Designing a minibinder against the transcriptional repressor NrdR

Target, bacterial NrdR: MKCPSCGHPDSRVIDSRGAHEGEAIRRRRECEECGRRFTTYERIEERPPVVVKKNGNRVPYDRSKVMESITIACRKRGIPVETLEAVVDRLEREFSERAGGEITTDEIGAGIMTQLRGLDQVAYVRFASVYREFRDIDQFLEEVKSMRKEGE

Starting binder: SKKKKKIHKLIYKMINLMGEIDDEEEVEYKIRKVYKKVLKITGDEEDAEKVYELLREIYKIEKQ

Predicted structure:
């Protein structure tokens, strides 16, 4: 770590303690050349997965696109935005656990459908209409019929 | 698959539109328009009927 005063690359750690509720390690360092003391914070580097599109192109993961898709599906359903944020947080934890650091657009869509199925049936149907493509309309129709409550 | 994409777009637009319409007769009129568009795209009454039935079932879920 370069000294902020003299630029010397070497410093020694003179103190370490937990910070930010265990999310970081605060270290007190002393420059080996000029003796300047300074503080550093160490955190786990989080790398979002790379998204693999159907055409094979790799693009960075974009939280705002996932959030937008869920927000549109939940329009006029009366679901608080903080609930939608929690859904996306859960999805991102699941996506980050993927081996190899890659996730396909199909896997993202499947994850969203799973969350929406447990959250709101109308939102699920709205999203599924885009995600499943039309070759599966018979299956989609049967699924919608099974979701509809009987005995009215 | 260009025909499939057109049909998916029609279904998606109608699903979202149904949530904004209070008048059941207006919903029915618009679903029938989607039926006619699907029939024109595919030439197959069975495909158009499946789309009509799908949209009617989804509308029932929205009204629960």
């Amino acid at each position: 770590m370069k000294c902020p005063s003299c630029g010397h690359p070497d410093s020694r750690v003179i103190d370490s303690r937990g910070a930010h509720e265990g999310e970081a390690i605060r270290r007190r360092r002393e420059c080996e050349e000029c003796g300047r003391r300074f503080t550093t914070y160490e955190r786990i580097e989080e790398r979002p997965p790379v998204v693999v599109k159907k055409n094979g192109n790799r693009v960075p993961y974009d939280r705002s696109k996932v959030m937008e898709s869920i927000t549109i599906a939940c329009r006029k359903r009366g679901i608080p935005v903080e609930t939608l944020e929690a859904v996306v947080d859960r999805l991102e934890r699941e996506f980050s656990e993927r081996a190899g650091g890659e996730i396909t657009t199909d896997e993202i869509g499947a994850g969203i459908m799973t969350q929406l199925r447990g959250l709101d049936q109308v939102a699920y149907v709205r999203f599924a209409s885009v995600y499943r493509e039309f070759r599966d309309i018979d299956q989609f129709l049967e699924e919608v019929k099974s979701m509809r409550k009987e005995g009215e | 698959s260009k025909k499939k994409k057109k049909i998916h777009k029609l279904i998606y637009k109608m699903i979202n539109l149904m949530g904004e319409i209070d008048d059941e007769e207006e919903v029915e009129y618009k679903i029938r328009k989607v039926y006619k568009k699907v029939l024109k795209i595919t030439g197959d009454e069975e495909d158009a009927e499946k789309v009509y039935e799908l949209l009617r079932e989804i509308y029932k879920i929205e009204k629960q």

All structures and effects on binding described here are computed predictions, not laboratory measurements.

Round 1. Relative to the starting binder, I7V/H8W/E20D is predicted to strengthen the association with the target greatly. All three substitutions lie in binder helix 1. H8 touches target E133 and F134, whereas the larger W8 also reaches S129, R132 and F140, trading a hydrogen bond to the F134 backbone for bonds to the backbones of S129 and R132. Binder D20 forms salt bridges with both target R75 and K76, where E20 bridges only to R75, and V7 stays against target F134. The broader ring and the added charge pair are plausible causes, though neither is tested alone. This variant becomes the parent sequence, on which further substitutions are made.

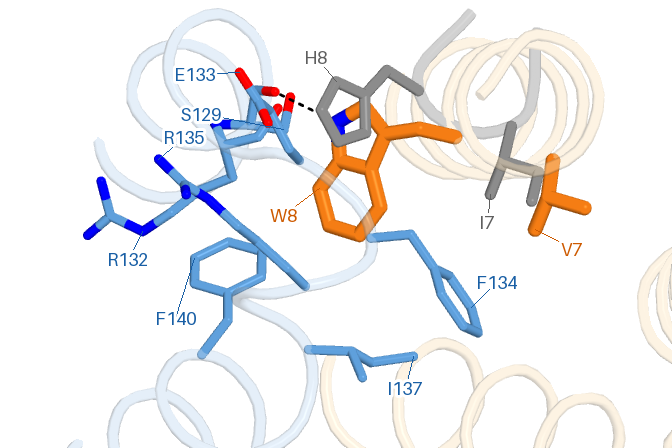
H8W and I7V near target S129, R132, F134 and F140, with old side chains in gray, new ones in orange and target residues in blue. Throughout, dashed lines are the polar contacts of just the one model drawn; some don't hold up in repeat predictions, and the text doesn't count them.

Round 2. K4M/W8Y/N16Y likely disfavors complex formation, according to the prediction. Binder Y8 still meets target E133 and F134 but no longer reaches S129, R132 or F140, and M4 leaves F134. Binder Y16 exchanges hydrogen bonds with target R75 for contacts with I72 and R126. The smaller ring at position 8 may cover its site less well.

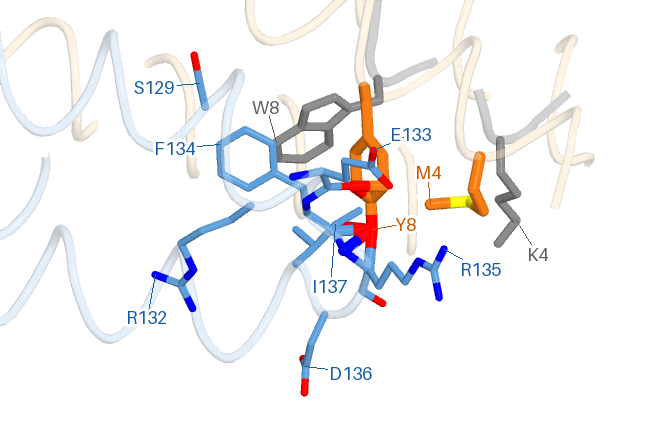
W8Y and K4M beside target S129, R132, E133, F134 and I137.

Round 3. With V7I/I58V/Q64H, the binder is predicted to grip the target far less well. In binder helix 3, V58 keeps target V125 and V144 as partners but offers them less nonpolar bulk. Binder I7 loses target F134, and the terminal H64 loses R148 and G151. Since isoleucine at position 7 does reach F134 in the starting binder, that loss probably depends on context.

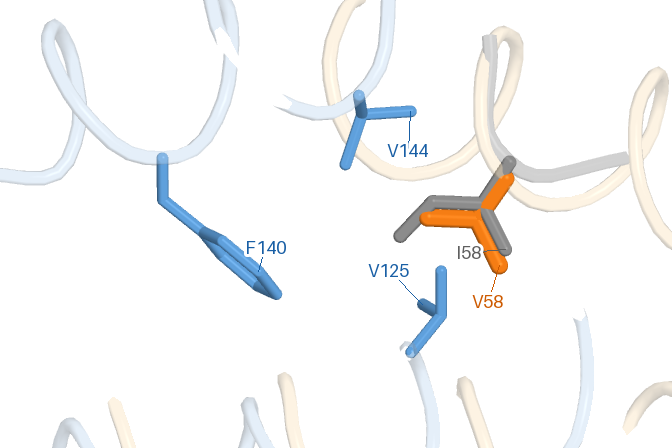
I58V among target V125, F140 and V144.

Round 4. Relative to the parent sequence, N16D/L17D/I58W sharply weakens the modelled association. Binder D16 gains salt bridges with target R75 and R126, while D17 makes no lasting contact. W58 shifts from target V144 toward V122, and binder K4 and V7 both lose target F134. Tryptophan may be too bulky here, unsettling the fit by more than the new charge pairs repay.

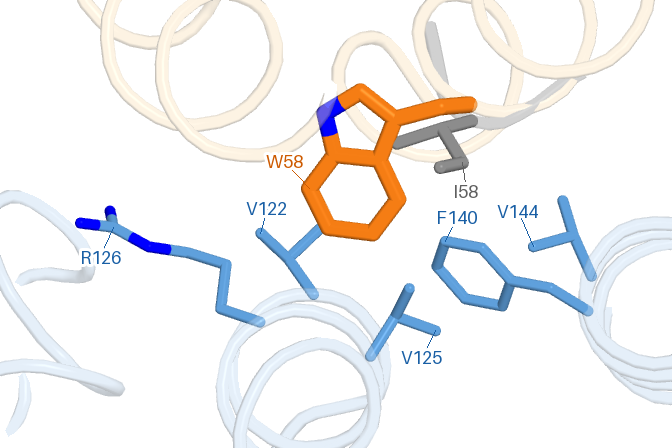
I58W with target V122, V125, R126, F140 and V144.

Round 5. Y12M/L17R/E57K is expected to disfavor complex formation strongly. The variant cannot be placed reliably on the target, so only the old contacts offer clues. Binder Y12 rests on target S129 and V130, L17 grazes R75, and E57 pairs with R148. The new R17 and K57 would put positive charges beside target arginines, making repulsion a reasonable guess.

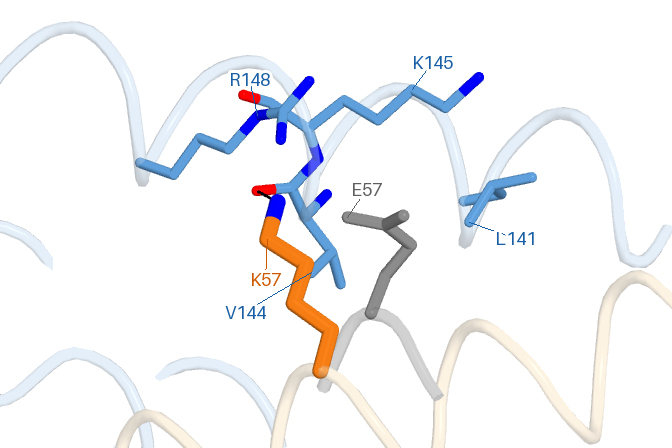
E57K with target L141, V144, K145 and R148.

Round 6. With W8R/D47Y/E53N, the computed grip on the target is much poorer. Of the tryptophan's partners, binder R8 retains only target F134, and the backbone hydrogen bonds disappear. In helix 3, the neutral N53 gives up the salt bridge to target K145, while Y47 moves from F134 to I137. Losses of aromatic packing and charge pairing probably add together.

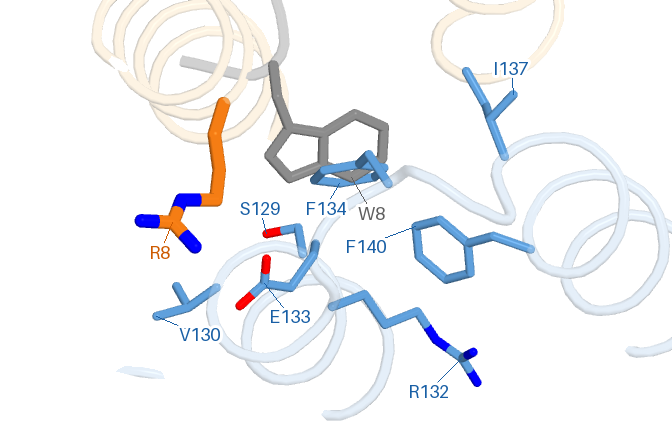
W8R near target S129, R132, F134 and F140.

Round 7. Compared with the parent sequence, Y12L/E62D/Q64E is predicted to weaken the association greatly. Binder L12 keeps target S129 and V130, and D62 even adds a salt bridge to R77. However, E64 loses target R148 and G151, and binder N16 loses a hydrogen bond to R75. These modest changes do not readily explain so large a drop.

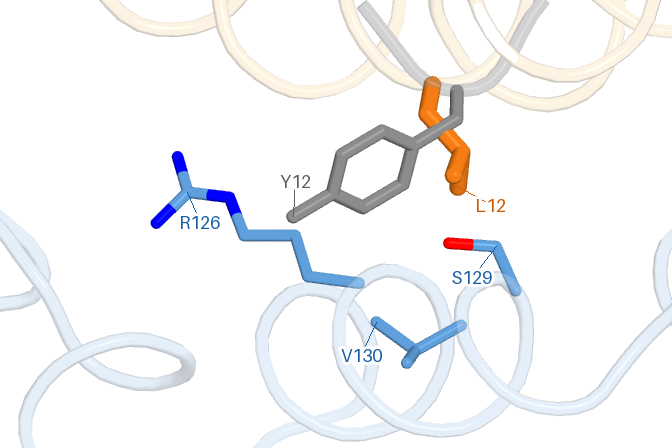
Y12L beside target R126, S129 and V130.

Round 8. K4E/L54R/E57Q likely disfavors complex formation by a wide margin, and the prediction finds no dependable bound arrangement. In the parent sequence, binder L54 sits against target I137, F140 and L141, a nonpolar patch that should accommodate a charged arginine poorly. Q57 also removes the charge that pairs with target R148, and E4 replaces a lysine that touches F134.

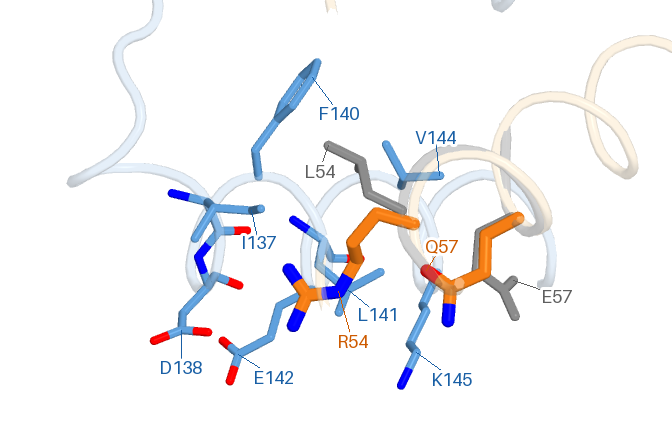
L54R and E57Q, laid onto the parent's pose, near target I137, F140, L141 and K145.

Round 9. With Y12T/K60Y/I61L, the binder is predicted to grip the target better. Binder K60 holds a positive charge close to target R148, whereas Y60 lies against that arginine without the presumed repulsion. Binder L61 gives up target V144 but adds Q121 and V122 while keeping M147 and R148. The smaller T12 keeps target S129 and releases V130. The individual contributions cannot be separated, and all three substitutions pass into the new parent sequence.

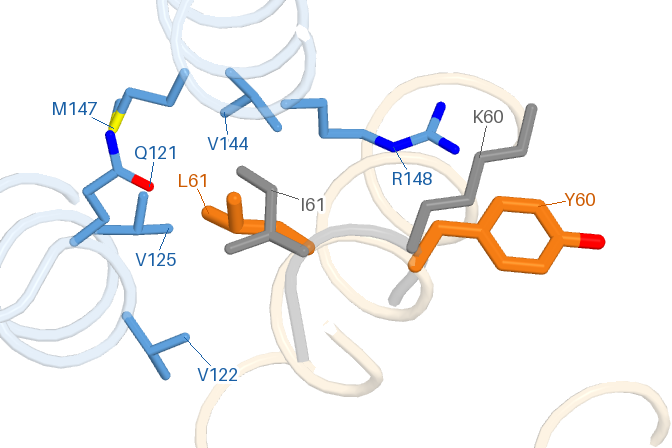
I61L and K60Y with target Q121, V122, V144, M147 and R148.

Round 10. Relative to this new parent sequence, G19D/L54M/Y60Q weakens the computed association. Binder D19 forms salt bridges with target R75 and R126, but D20 loses its own bridge to R75, suggesting that the neighboring acids compete. M54 and Q60 keep the same target partners, though these flexible side chains may fit less snugly.

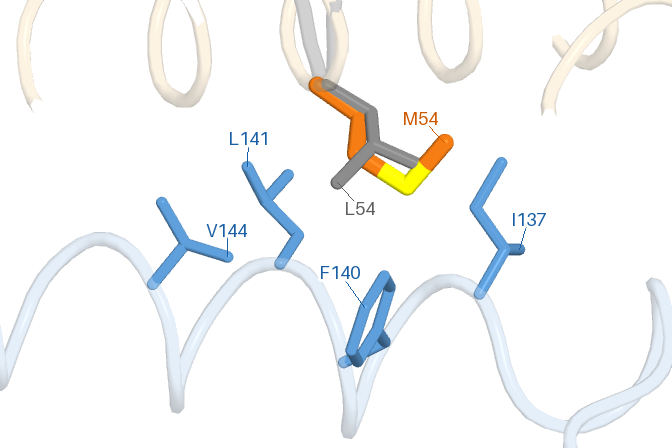
L54M against target I137, F140, L141 and V144.

Round 11. V7Q/D20T/E53M is expected to disfavor complex formation. Two binder acids become neutral, so T20 loses the salt bridges to target R75 and K76, and M53 loses the one to K145. The polar Q7 also leaves target F134. The result is consistent with these basic target residues preferring acidic partners.

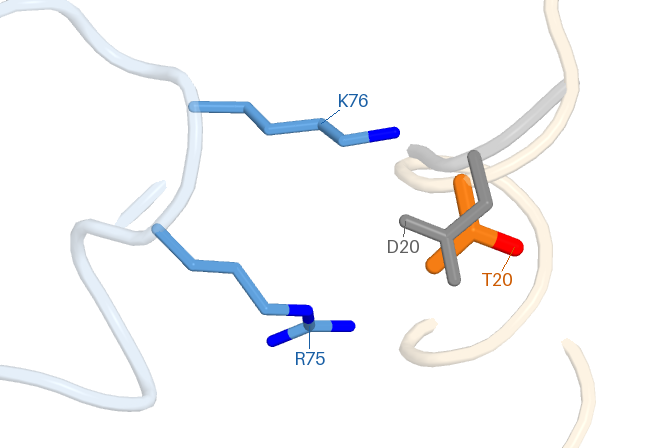
D20T beside target R75 and K76.

Round 12. With D20R/E57D/Q64H, the modelled binder grips the target less well. Binder R20 replaces the salt bridges with a like charge next to target R75. D57 still pairs with target R148 but no longer reaches L141 or K145, and H64 loses R148. Length as well as charge may therefore matter at position 57.

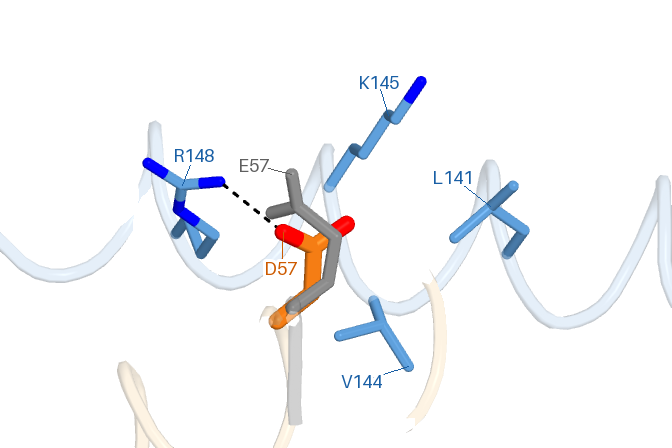
E57D near target L141, K145 and R148.

Round 13. Against the parent sequence, T12A/D47I/E57P greatly weakens the predicted association. Binder A12 and I47 retain target S129 and F134, respectively, but P57 cannot form the salt bridge to R148. Proline also tends to distort helices, which may explain why binder K50 and E53 lose their packing against target I137, D138 and L141.

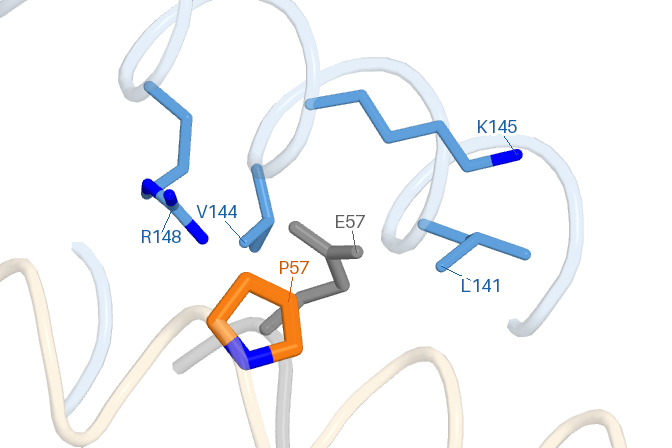
E57P with target L141, V144, K145 and R148.

Round 14. N16R/L54K/L61F likely disfavors complex formation severely, with no trustworthy placement emerging from the prediction. Judging from the parent's contacts, binder K54 would bring a charge into the nonpolar patch around target F140, as arginine would in round 8. R16 would also approach target R75, and F61 might crowd the space between V122 and M147.

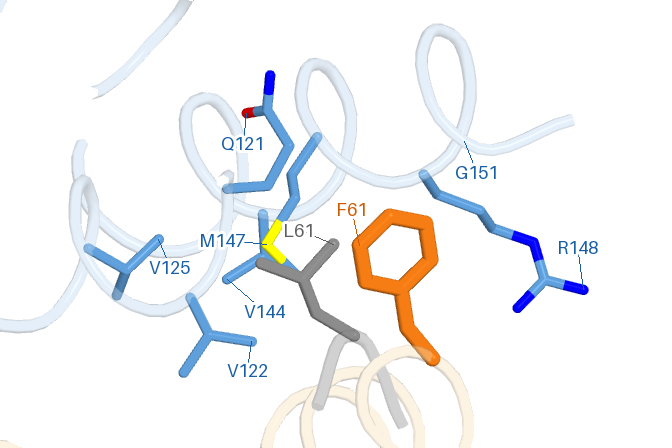
L61F with target Q121, V122, M147 and R148.

Round 15. With D47A/L54M/Q64L, the predicted grip is far worse. Binder A47 no longer reaches target F134, both M54 and K50 lose I137, and W8 loses packing on R132 and E133. L64 adds a contact with target G151, apparently too little to compensate. Methionine at position 54 again accompanies a setback, though never as the only change.

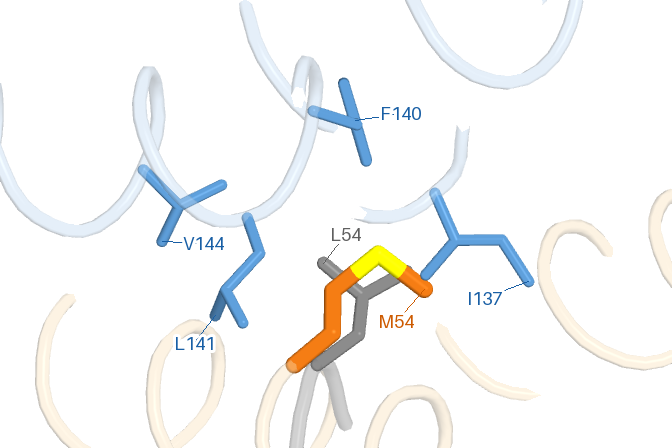
L54M among target I137, F140, L141 and V144.

Round 16. Relative to the parent sequence, K4M/T12E/I58V is computed to weaken the association. Binder E12 adds target V130, and V58 keeps V125 and V144. However, M4 and V7 lose target F134, and W8 loses its hydrogen bonds to the target backbone. Poorer seating of helix 1 is one plausible cause.

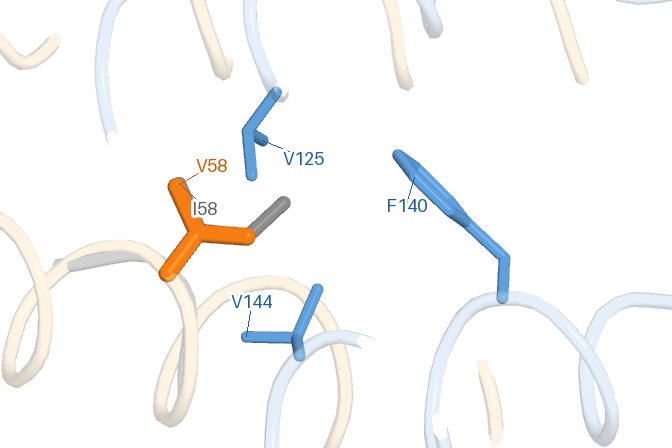
I58V beside target V125, F140 and V144.

Round 17. D20N/K50Y/Y60N is expected to disfavor complex formation strongly. Binder N20 has the shape of aspartate without its charge, and a hydrogen bond to target K76 is all that replaces the salt bridges. Y50 gains backbone hydrogen bonds but gives up the salt bridge to target D138, while N60 still touches R148. The lost charge pairs probably outweigh the new contacts.

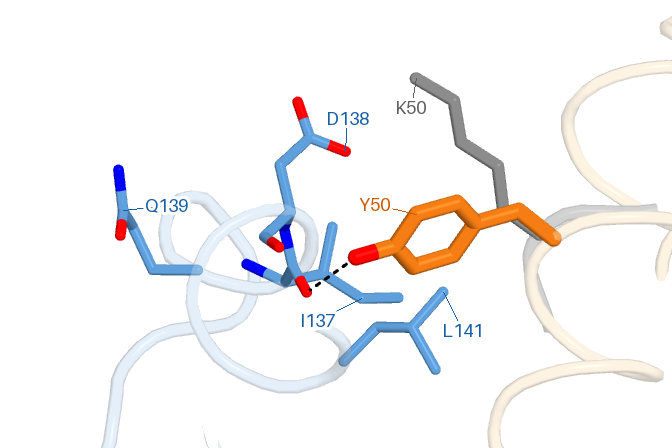
K50Y near target I137, D138, Q139 and L141.

Round 18. With W8D/N16Q/Y60W, the binder is predicted to grip the target less well. Binder D8 contacts only target E133 and the F134 backbone, leaving I137 and F140 without the tryptophan ring. Q16 bonds to the backbone of target R126 in place of R75, and W60 stays on R148. Lost packing at position 8 again seems the likeliest cause.

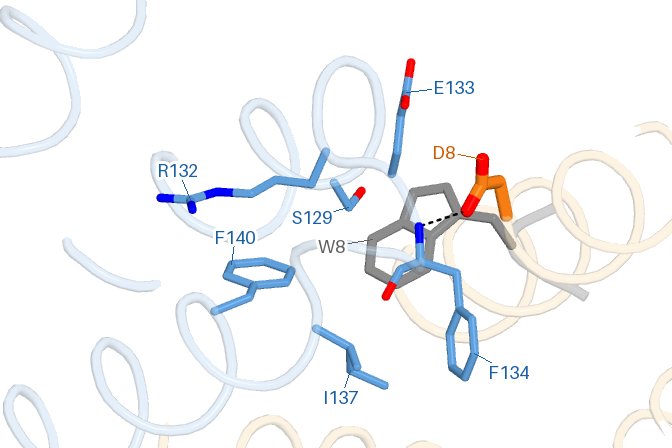
W8D with target S129, R132, E133, F134, I137 and F140.

The best design overall is the parent sequence from round 9. It carries I7V/H8W/Y12T/E20D/K60Y/I61L, has a confidently modelled interface, and is predicted to bind far better than the starting binder.

Final binder: SKKKKKVWKLITKMINLMGDIDDEEEVEYKIRKVYKKVLKITGDEEDAEKVYELLREIYYLEKQ

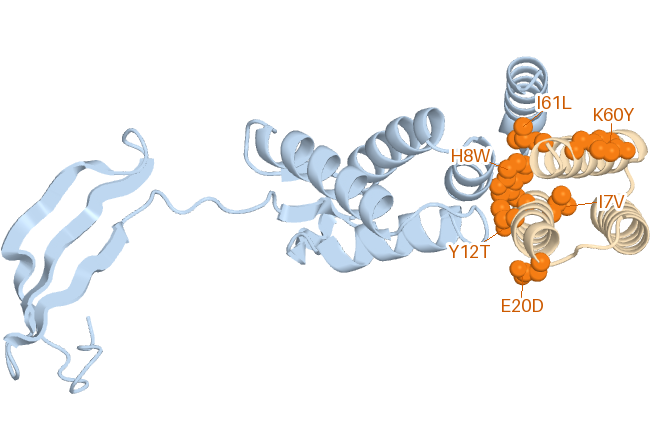
The whole final complex, with the target in pale blue, the binder in pale orange and side chains that differ from the start as orange spheres.

Because substitutions always come in groups, the preferences of single positions are inferences. On binder helix 1, the predictions favor tryptophan at position 8, spanning target F134, I137 and F140 and bonding to the nearby backbone, with K4 and V7 also against F134. They favor aspartate at position 20, facing target R75 and K76.

On binder helix 3, they favor branched nonpolar side chains: L54 on target I137, F140 and L141, I58 on V125 and V144, and L61 by V122 and M147. Complementary charges border this strip, with binder K50, E53 and E57 pairing with target D138, K145 and R148, respectively, and an uncharged Y60 lying against R148.

The predictions argue against replacing W8, putting a charge at position 54, resizing I58 or introducing proline into helix 3. They also disfavor neutralizing the acids at positions 20, 53 and 57, and placing positive charges beside target R75 or R148.